The target is a PqqD family protein from an Acidimicrobiia bacterium.

Target sequence: MTKVGPTAEHLIETEVGGDISLYDPTSERVVVLNATASDIWRLCDGEQTLDEVIDLIAKAYDQRPDEIRPHVTTTIEQFREEGFLVS

Starting nanobody, numbered sequentially along the chain: EVQLVESGGGVVQPGGSLRLSCVASRITSDTLYAAWYRQTPGNQRDWLATILGEDRAVYADSVKGRFTVSRDNAKNTVYLQMNSLRPEDTALYYCRDTRTGYWGQGTLVTVSS

A model of the two together, with the target as the first chain:
């Protein structure tokens, strides 16, 4: 099973009120993650599969895994498209 | 390079409690994100808990309701409060920096009468 992450080392993270802001110094872009995207980000640690991240987020938000699967999947795909994850 | 030091392990009777600490140095962000794992001889490391935002955390089913993670950013420290300990909780406990993947050396917890 393919693990999600880890996160790219060059990103600089700042946290305010549980929301993560990512600064990419190579592109000078700032990306602000909302609360759920921030928690998904925290679980992209290279030790969890996509299904495991989905299950954990479902537990964290008291939701069924199938209800949140599309959101978690899309968020991780966006992280990958941006180059924010090693894998 | 990030450095993690776990402490607080020891010998405790079944039903007892321990609080583990994971102190980080040389971190590159203003917030420590850590997960707790444990390992028994001959087995893979088992994930136990990950700290999330705004007091949220997620736990493996085997420890949910008994273990609690918390964080003190001023001290670059993450804690694992372990209650209602059982003999099967005997293990070497590790914290892991989820950004860099660095592991500490571990702290031993023995639950025995």

All structures and binding effects here are computed predictions, not measurements.

When the binder's Asp30 to Ser swap is introduced, the predicted complex is about as tight as before. Asp30, in CDR1, only grazes the target's Glu13, Thr14 and Glu15. Serine hydrogen-bonds to the backbone of Glu15, and the binder's Thr31 gains packing on that residue, but neither contact brings a clear benefit. The starting design remains the incumbent.

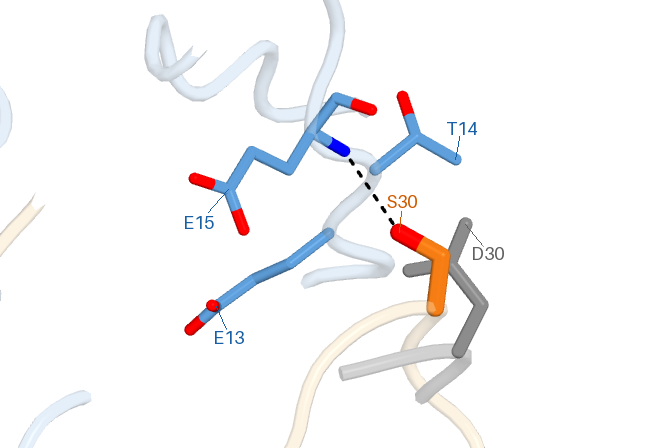
Asp30 to Ser beside the target's Glu13, Thr14 and Glu15, with the old side chain gray, the new one orange and target residues blue. In every panel, a dashed line is a polar contact in that particular model; the discussion ignores those that don't recur across predictions.

As long as Thr50 to Phe and Leu52 to Ser are included, the binder is expected to fall far short of the incumbent. Both CDR2 residues originally rest on the target's helical Leu43, and Leu52 also lies against Asp39 and Arg42. The mutant has no reliable pose, so whether the added ring or the lost leucine matters more is unknown.

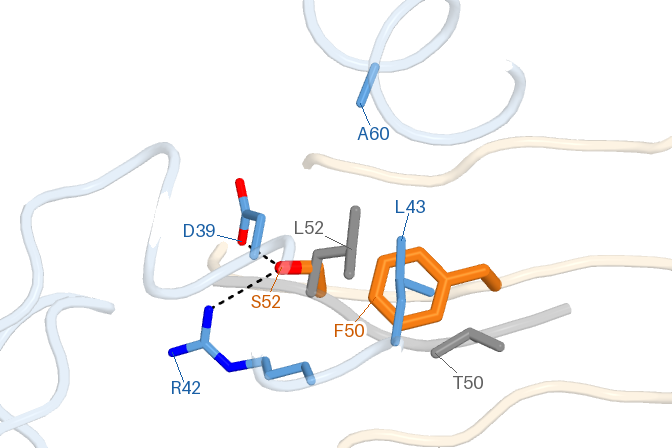
Thr50 to Phe and Leu52 to Ser near the target's Asp39, Arg42 and Leu43.

Were the binder to take on Thr50 to Val and Arg56 to Gln, the result would be a predicted loss of binding. Valine keeps threonine's packing on the target's Leu43. Glutamine gives up arginine's salt bridge to the target's Asp39 and its contacts with Tyr61, meeting Ala60 instead. The binder's Arg96 also loses its salt bridge to the target's Asp45. These losses may outweigh new contacts from the binder's Thr98 and Arg99.

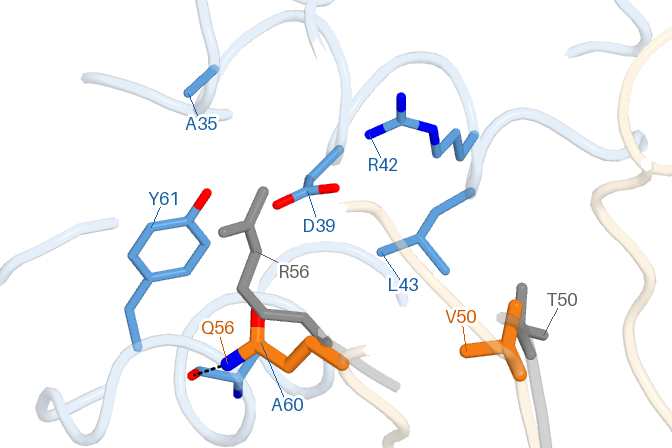
Thr50 to Val and Arg56 to Gln with the target's Asp39, Leu43, Ala60 and Tyr61.

When Leu52 to Ile and Arg96 to Gln are introduced, the modelled complex is far weaker. In the incumbent, CDR3's Arg96 forms salt bridges with Asp45 and Glu47 in a target loop, which neutral glutamine cannot do. Isoleucine, meanwhile, moves the branch of residue 52 closer to the backbone. No dependable pose emerges, and either swap could be responsible.

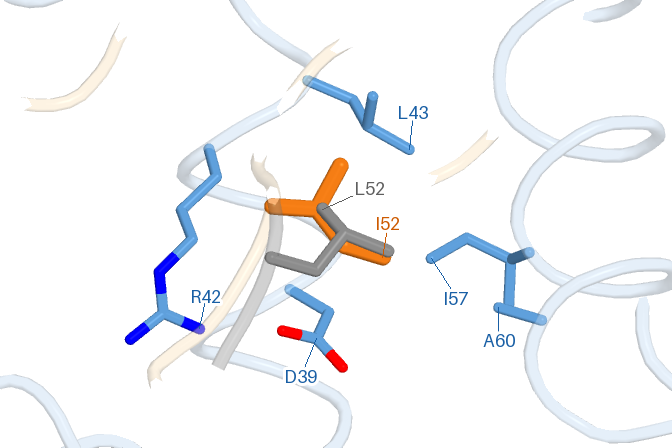
Leu52 to Ile, overlaid on the earlier pose, by the target's Asp39, Arg42 and Leu43.

With Leu52 to Gly and Val58 to Pro included, the binder is predicted to underperform the incumbent badly. Glycine removes the side chain covering the target's Asp39, Arg42 and Leu43. Proline constrains the CDR2 backbone where valine sits against the target's Leu56 and Ala60. Both are plausible liabilities, but the mutant's placement is too uncertain to tell.

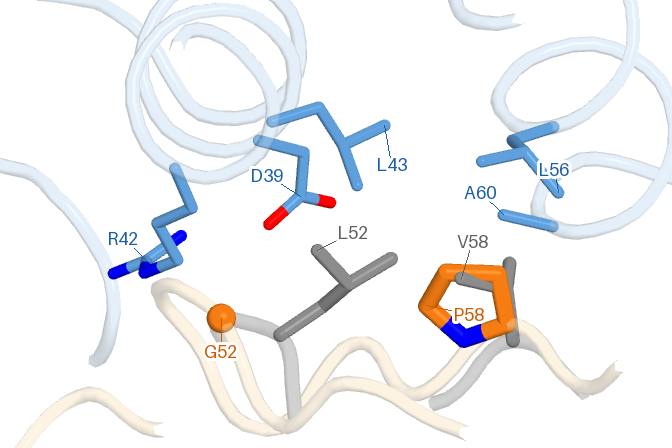
Leu52 to Gly and Val58 to Pro, overlaid on the earlier pose, facing the target's Leu43, Leu56 and Ala60.

Were the binder to adopt Tyr33 to Phe and Leu52 to Tyr, a large loss of binding would be expected. Tyr33, in CDR1, hydrogen-bonds to the target's Glu15 and Arg42 and packs against both, along with Ile20. Phenylalanine keeps the ring but lacks the hydroxyl, while tyrosine adds bulk at 52. The mutant cannot be placed with confidence.

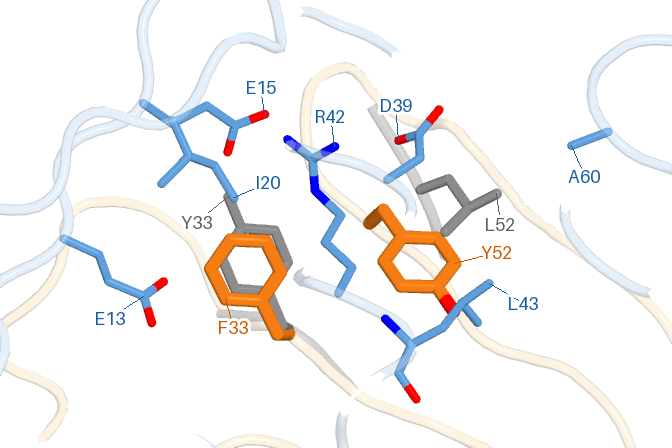
Tyr33 to Phe and Leu52 to Tyr, overlaid on the earlier pose, near the target's Glu15, Asp39 and Arg42.

When Leu52 to Val is introduced alone, the predicted complex is much weaker. Valine still touches the target's Asp39 and picks up Ala60, but loses Arg42 and Leu43. The binder's Gly53 also loses its backbone hydrogen bond to Asp39, and Arg56 its bond to the target's Tyr61. Leucine's particular length and shape seem to seat CDR2, so hydrophobicity alone is not enough.

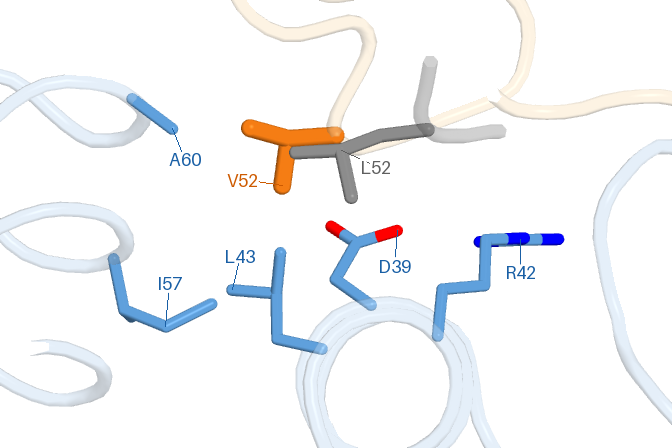
Leu52 to Val among the target's Asp39, Arg42, Leu43 and Ala60.

As long as Gly53 to Gln and Arg99 to Lys are included, the binder is predicted to outbind the incumbent. Gln53 keeps glycine's backbone bond to the target's Asp39, adds hydrogen bonds to Glu15 and the Gly18 backbone, and packs on Ile20 and Ser38. Lys99, in CDR3, still lies against the target's Glu13 but loses arginine's salt bridge there and its bond to the Leu11 backbone. Glutamine's added reach is a plausible source of the gain, though neither swap is tested alone. This mutant becomes the incumbent.

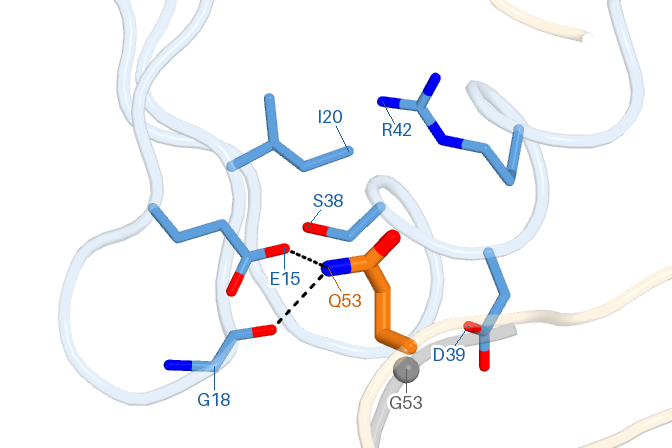
Gly53 to Gln with the target's Glu15, Gly18, Ile20, Ser38 and Asp39.

Were the binder to take on Val58 to Ala, the result would be a predicted improvement in binding. Alanine retains the target's Leu56 and Ala60 and adds Lys59. The pose shifts: the binder's Thr50 moves from the target's Leu43 to Leu56, and Tyr33 regains a hydrogen bond to the target's Arg42 that the previous mutant lost. A small nonpolar side chain may let CDR2 settle better against the helix. Ala58 is carried forward.

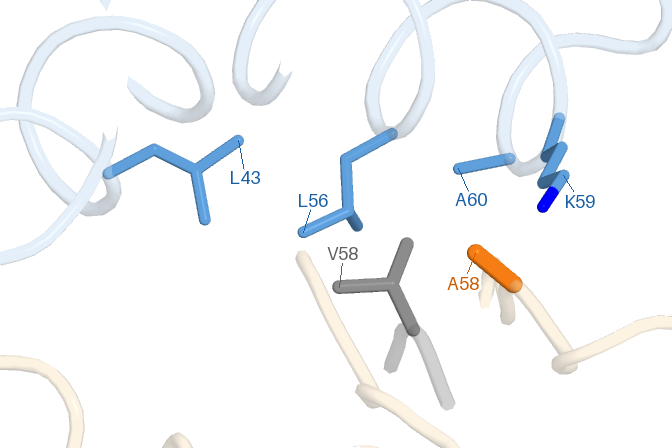
Val58 to Ala against the target's Leu56, Lys59 and Ala60.

When Gly101 to Arg is introduced, the modelled affinity hardly changes. This CDR3 glycine has no lasting contact with the target. Arginine reaches the target's Pro6, bonds to the Thr7 backbone and forms a salt bridge with Glu9. The contacts do not explain why so little is gained, and the incumbent stays.

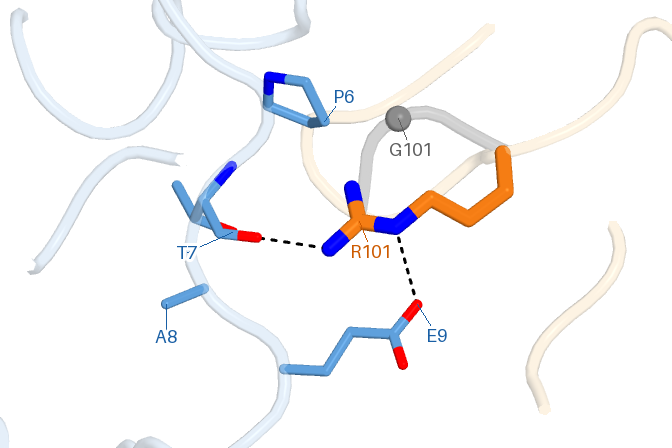
Gly101 to Arg, with the old binder overlaid on the new pose, by the target's Pro6, Thr7 and Glu9.

With Leu52 to Tyr and Gln53 to Val included, the binder is expected to trail the incumbent by a wide margin. Leu52 now rests on the target's Asp39, while Gln53 bonds to the backbones of Gly18 and Ala35. Valine's side chain cannot make those bonds, and tyrosine may fit poorly in leucine's place. There is no trustworthy pose to confirm either idea.

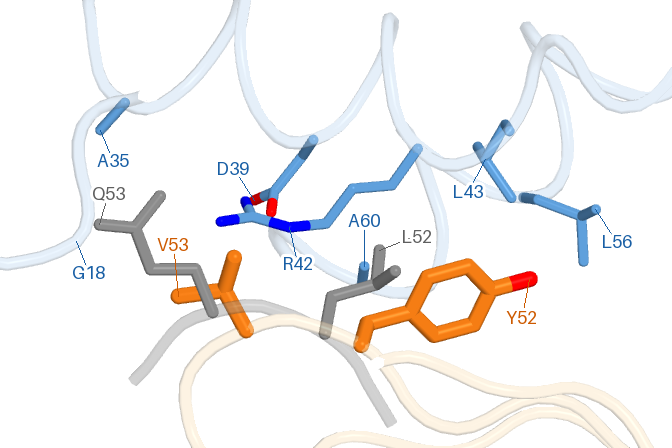
Leu52 to Tyr and Gln53 to Val near the target's Gly18, Ala35 and Asp39.

Were the current incumbent to take on Tyr33 to Phe and Leu52 to Tyr, predicted binding would drop sharply. As in the starting design, the pair removes the hydroxyl serving the target's Glu15 and Arg42 and puts a ring beside Asp39. The intervening swaps do not rescue it, and the pose is again uncertain.

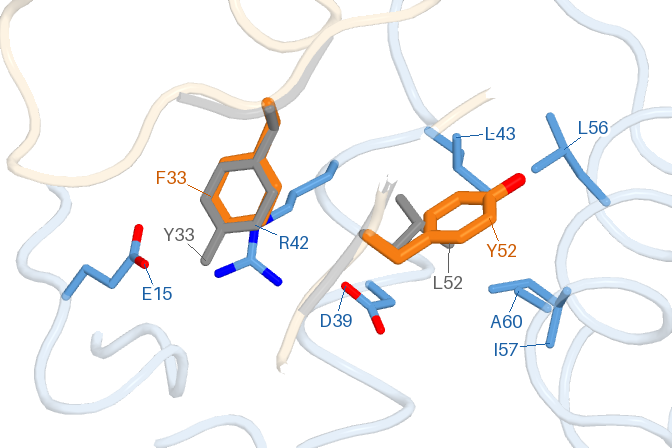
Tyr33 to Phe and Leu52 to Tyr, overlaid on the earlier pose, beside the target's Glu15, Asp39 and Arg42.

When Arg56 to Gln and Ala58 to Trp are introduced, the computed complex is far weaker. Arg56 at this stage lies against the target's Ala60 and Tyr61, and Ala58 nestles among Leu56, Lys59 and Ala60. Tryptophan may be too large for that spot, but with no reliable pose and a second swap present, this remains an inference.

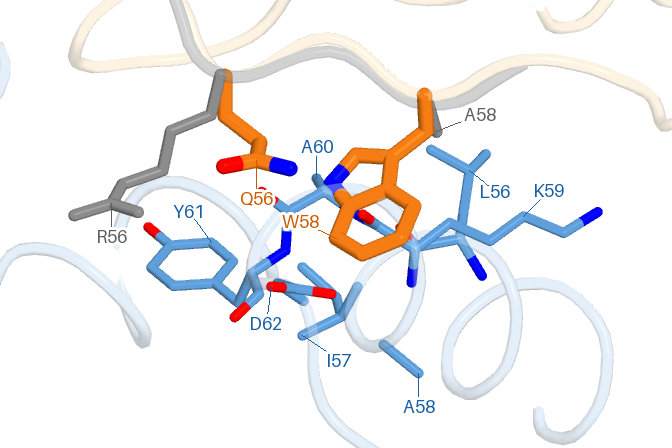
Arg56 to Gln and Ala58 to Trp, overlaid on the earlier pose, at the target's Leu56, Lys59, Ala60 and Tyr61.

As long as Arg56 to Ser and Arg96 to Asn are included, the binder is predicted to underperform the incumbent. Serine only brushes the target's Ala60 and Tyr61, and asparagine loses the salt bridge to Asp45 with no steady replacement. The pose shifts, and the binder's Tyr33 loses its hydrogen bonds to the target's Glu15 and Arg42. Either shortened side chain could contribute.

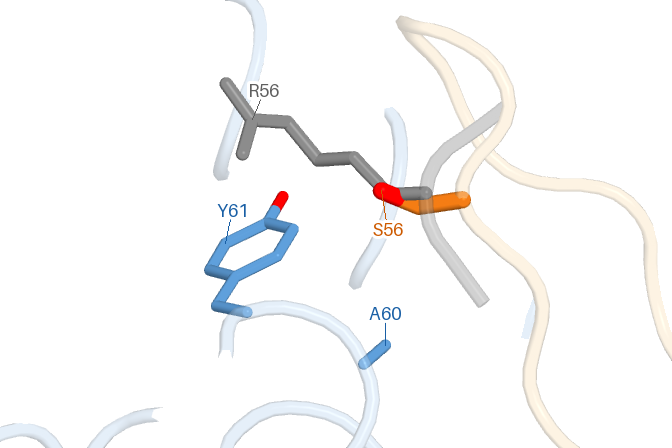
Arg56 to Ser beside the target's Ala60 and Tyr61.

Were the binder to take on Arg96 to Ile alone, a large loss of binding would be predicted. Isoleucine cannot pair with the target's Asp45, and the mutant finds no convincing pose. Together with the glutamine and asparagine mutants, this suggests that the acidic loop favors a long, positive side chain here.

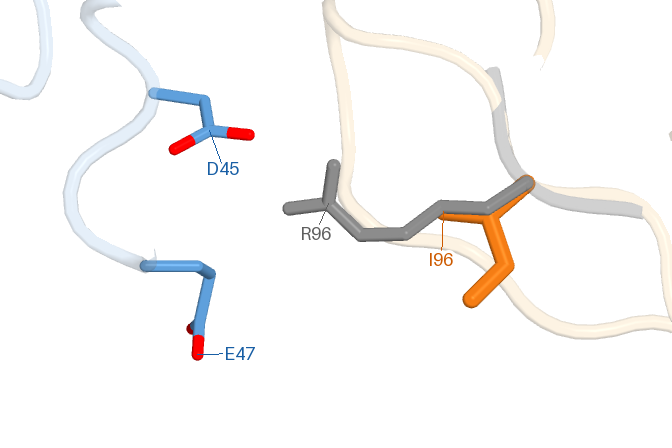
Arg96 to Ile, overlaid on the earlier pose, near the target's Asp45 and Glu47.

When Ala57 to Ile and Gly101 to Arg are introduced, the predicted complex is tighter. Ile57, in CDR2, only skims the target's Lys59 and Ala60, as alanine does. Arg101 this time packs and forms a salt bridge with the target's Glu47. The binder's framework Trp47 gains packing on the target's Lys59, and Thr98 bonds to the target's Arg42 backbone. Since Arg101 alone makes no clear difference, Ile57 may help indirectly, by itself or through the combination. Both swaps enter the incumbent.

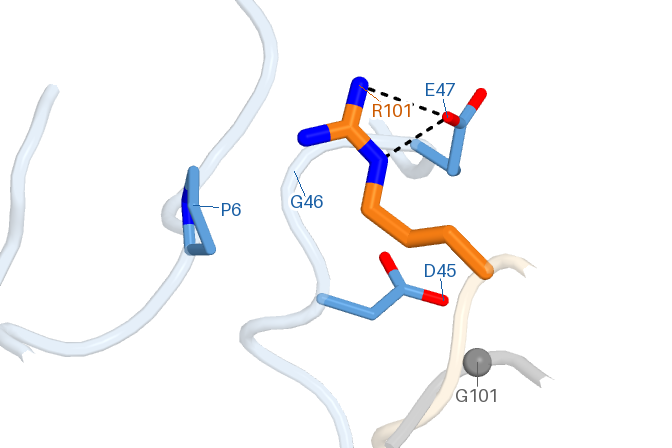
Gly101 to Arg with the target's Asp45, Gly46 and Glu47.

With Tyr33 to Glu and Arg101 to Lys included, the binder is expected to fall well below the incumbent. Glu33 loses tyrosine's contacts and brings a negative charge close to the target's Glu15 and Asp39. Lys101 leaves the target's Glu47 for Asp45 and the Arg42 backbone. Repulsion is a likely cause, although the lost salt bridge may also count.

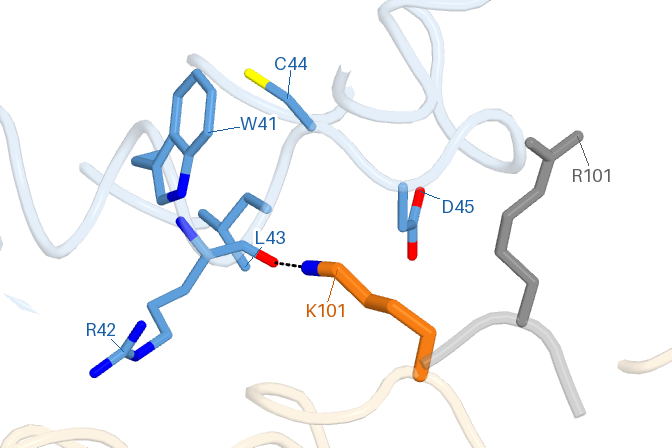
Arg101 to Lys, with the old binder overlaid on the new pose, by the target's Arg42 and Asp45.

Were the binder to adopt Tyr33 to Lys and Ala58 to Ser, predicted binding would be much weaker. Lys33 forms a salt bridge with the target's Glu15 but sits near the like-charged Arg42. Ser58 bonds to the target's Leu56 backbone and loses packing on Lys59, while the binder's Gln53 loses its bond to the target's Gly18. The swaps are not separated, but a site flanked by opposite charges may suit neutral tyrosine better than either charge.

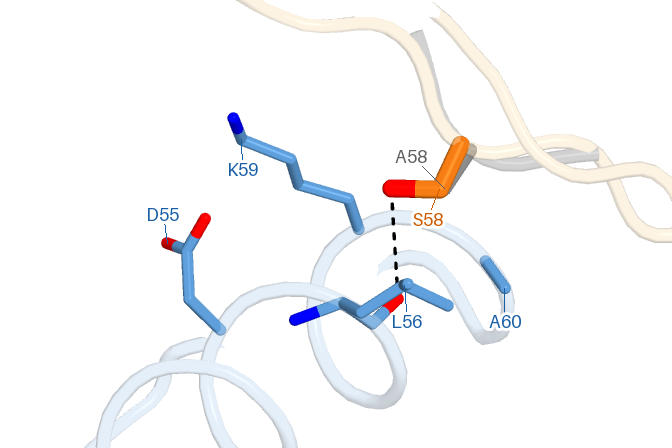
Ala58 to Ser against the target's Leu56, Lys59 and Ala60.

The best design carries Gly53 to Gln, Ala57 to Ile, Val58 to Ala, Arg99 to Lys and Gly101 to Arg. It is predicted to bind far better than the start, with a confidently modelled interface.

Final sequence: EVQLVESGGGVVQPGGSLRLSCVASRITSDTLYAAWYRQTPGNQRDWLATILQEDRIAYADSVKGRFTVSRDNAKNTVYLQMNSLRPEDTALYYCRDTKTRYWGQGTLVTVSS

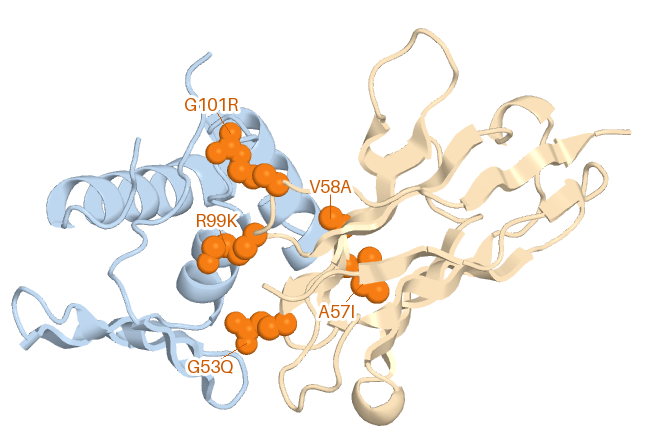
The whole final complex, with the target pale blue, the binder pale orange and side chains that differ from the start as orange spheres.

The predictions favor a binder that fits CDR2 closely against the target's helices. That means leucine at 52 against the target's Asp39, glutamine at 53 reaching the Gly18 and Ala35 backbones, and small, nonpolar alanine at 58 against Leu56, Lys59 and Ala60, with the binder's Trp47, Thr50 and Arg56 packing nearby. Tyrosine at binder position 33 bridges the target's Glu15 and Arg42. CDR3 is best kept positive, with Arg96 facing the target's Asp45, Lys99 facing Glu13, and Arg101, accompanied by Ile57 in CDR2, facing Glu47.

The predictions argue most directly against shortening the binder's Leu52 to valine or replacing Arg96 with isoleucine. Evidence from paired swaps also disfavors other replacements at those positions, a charge or a missing hydroxyl at 33, a shorter side chain at 56, and proline, bulk or polarity at 58.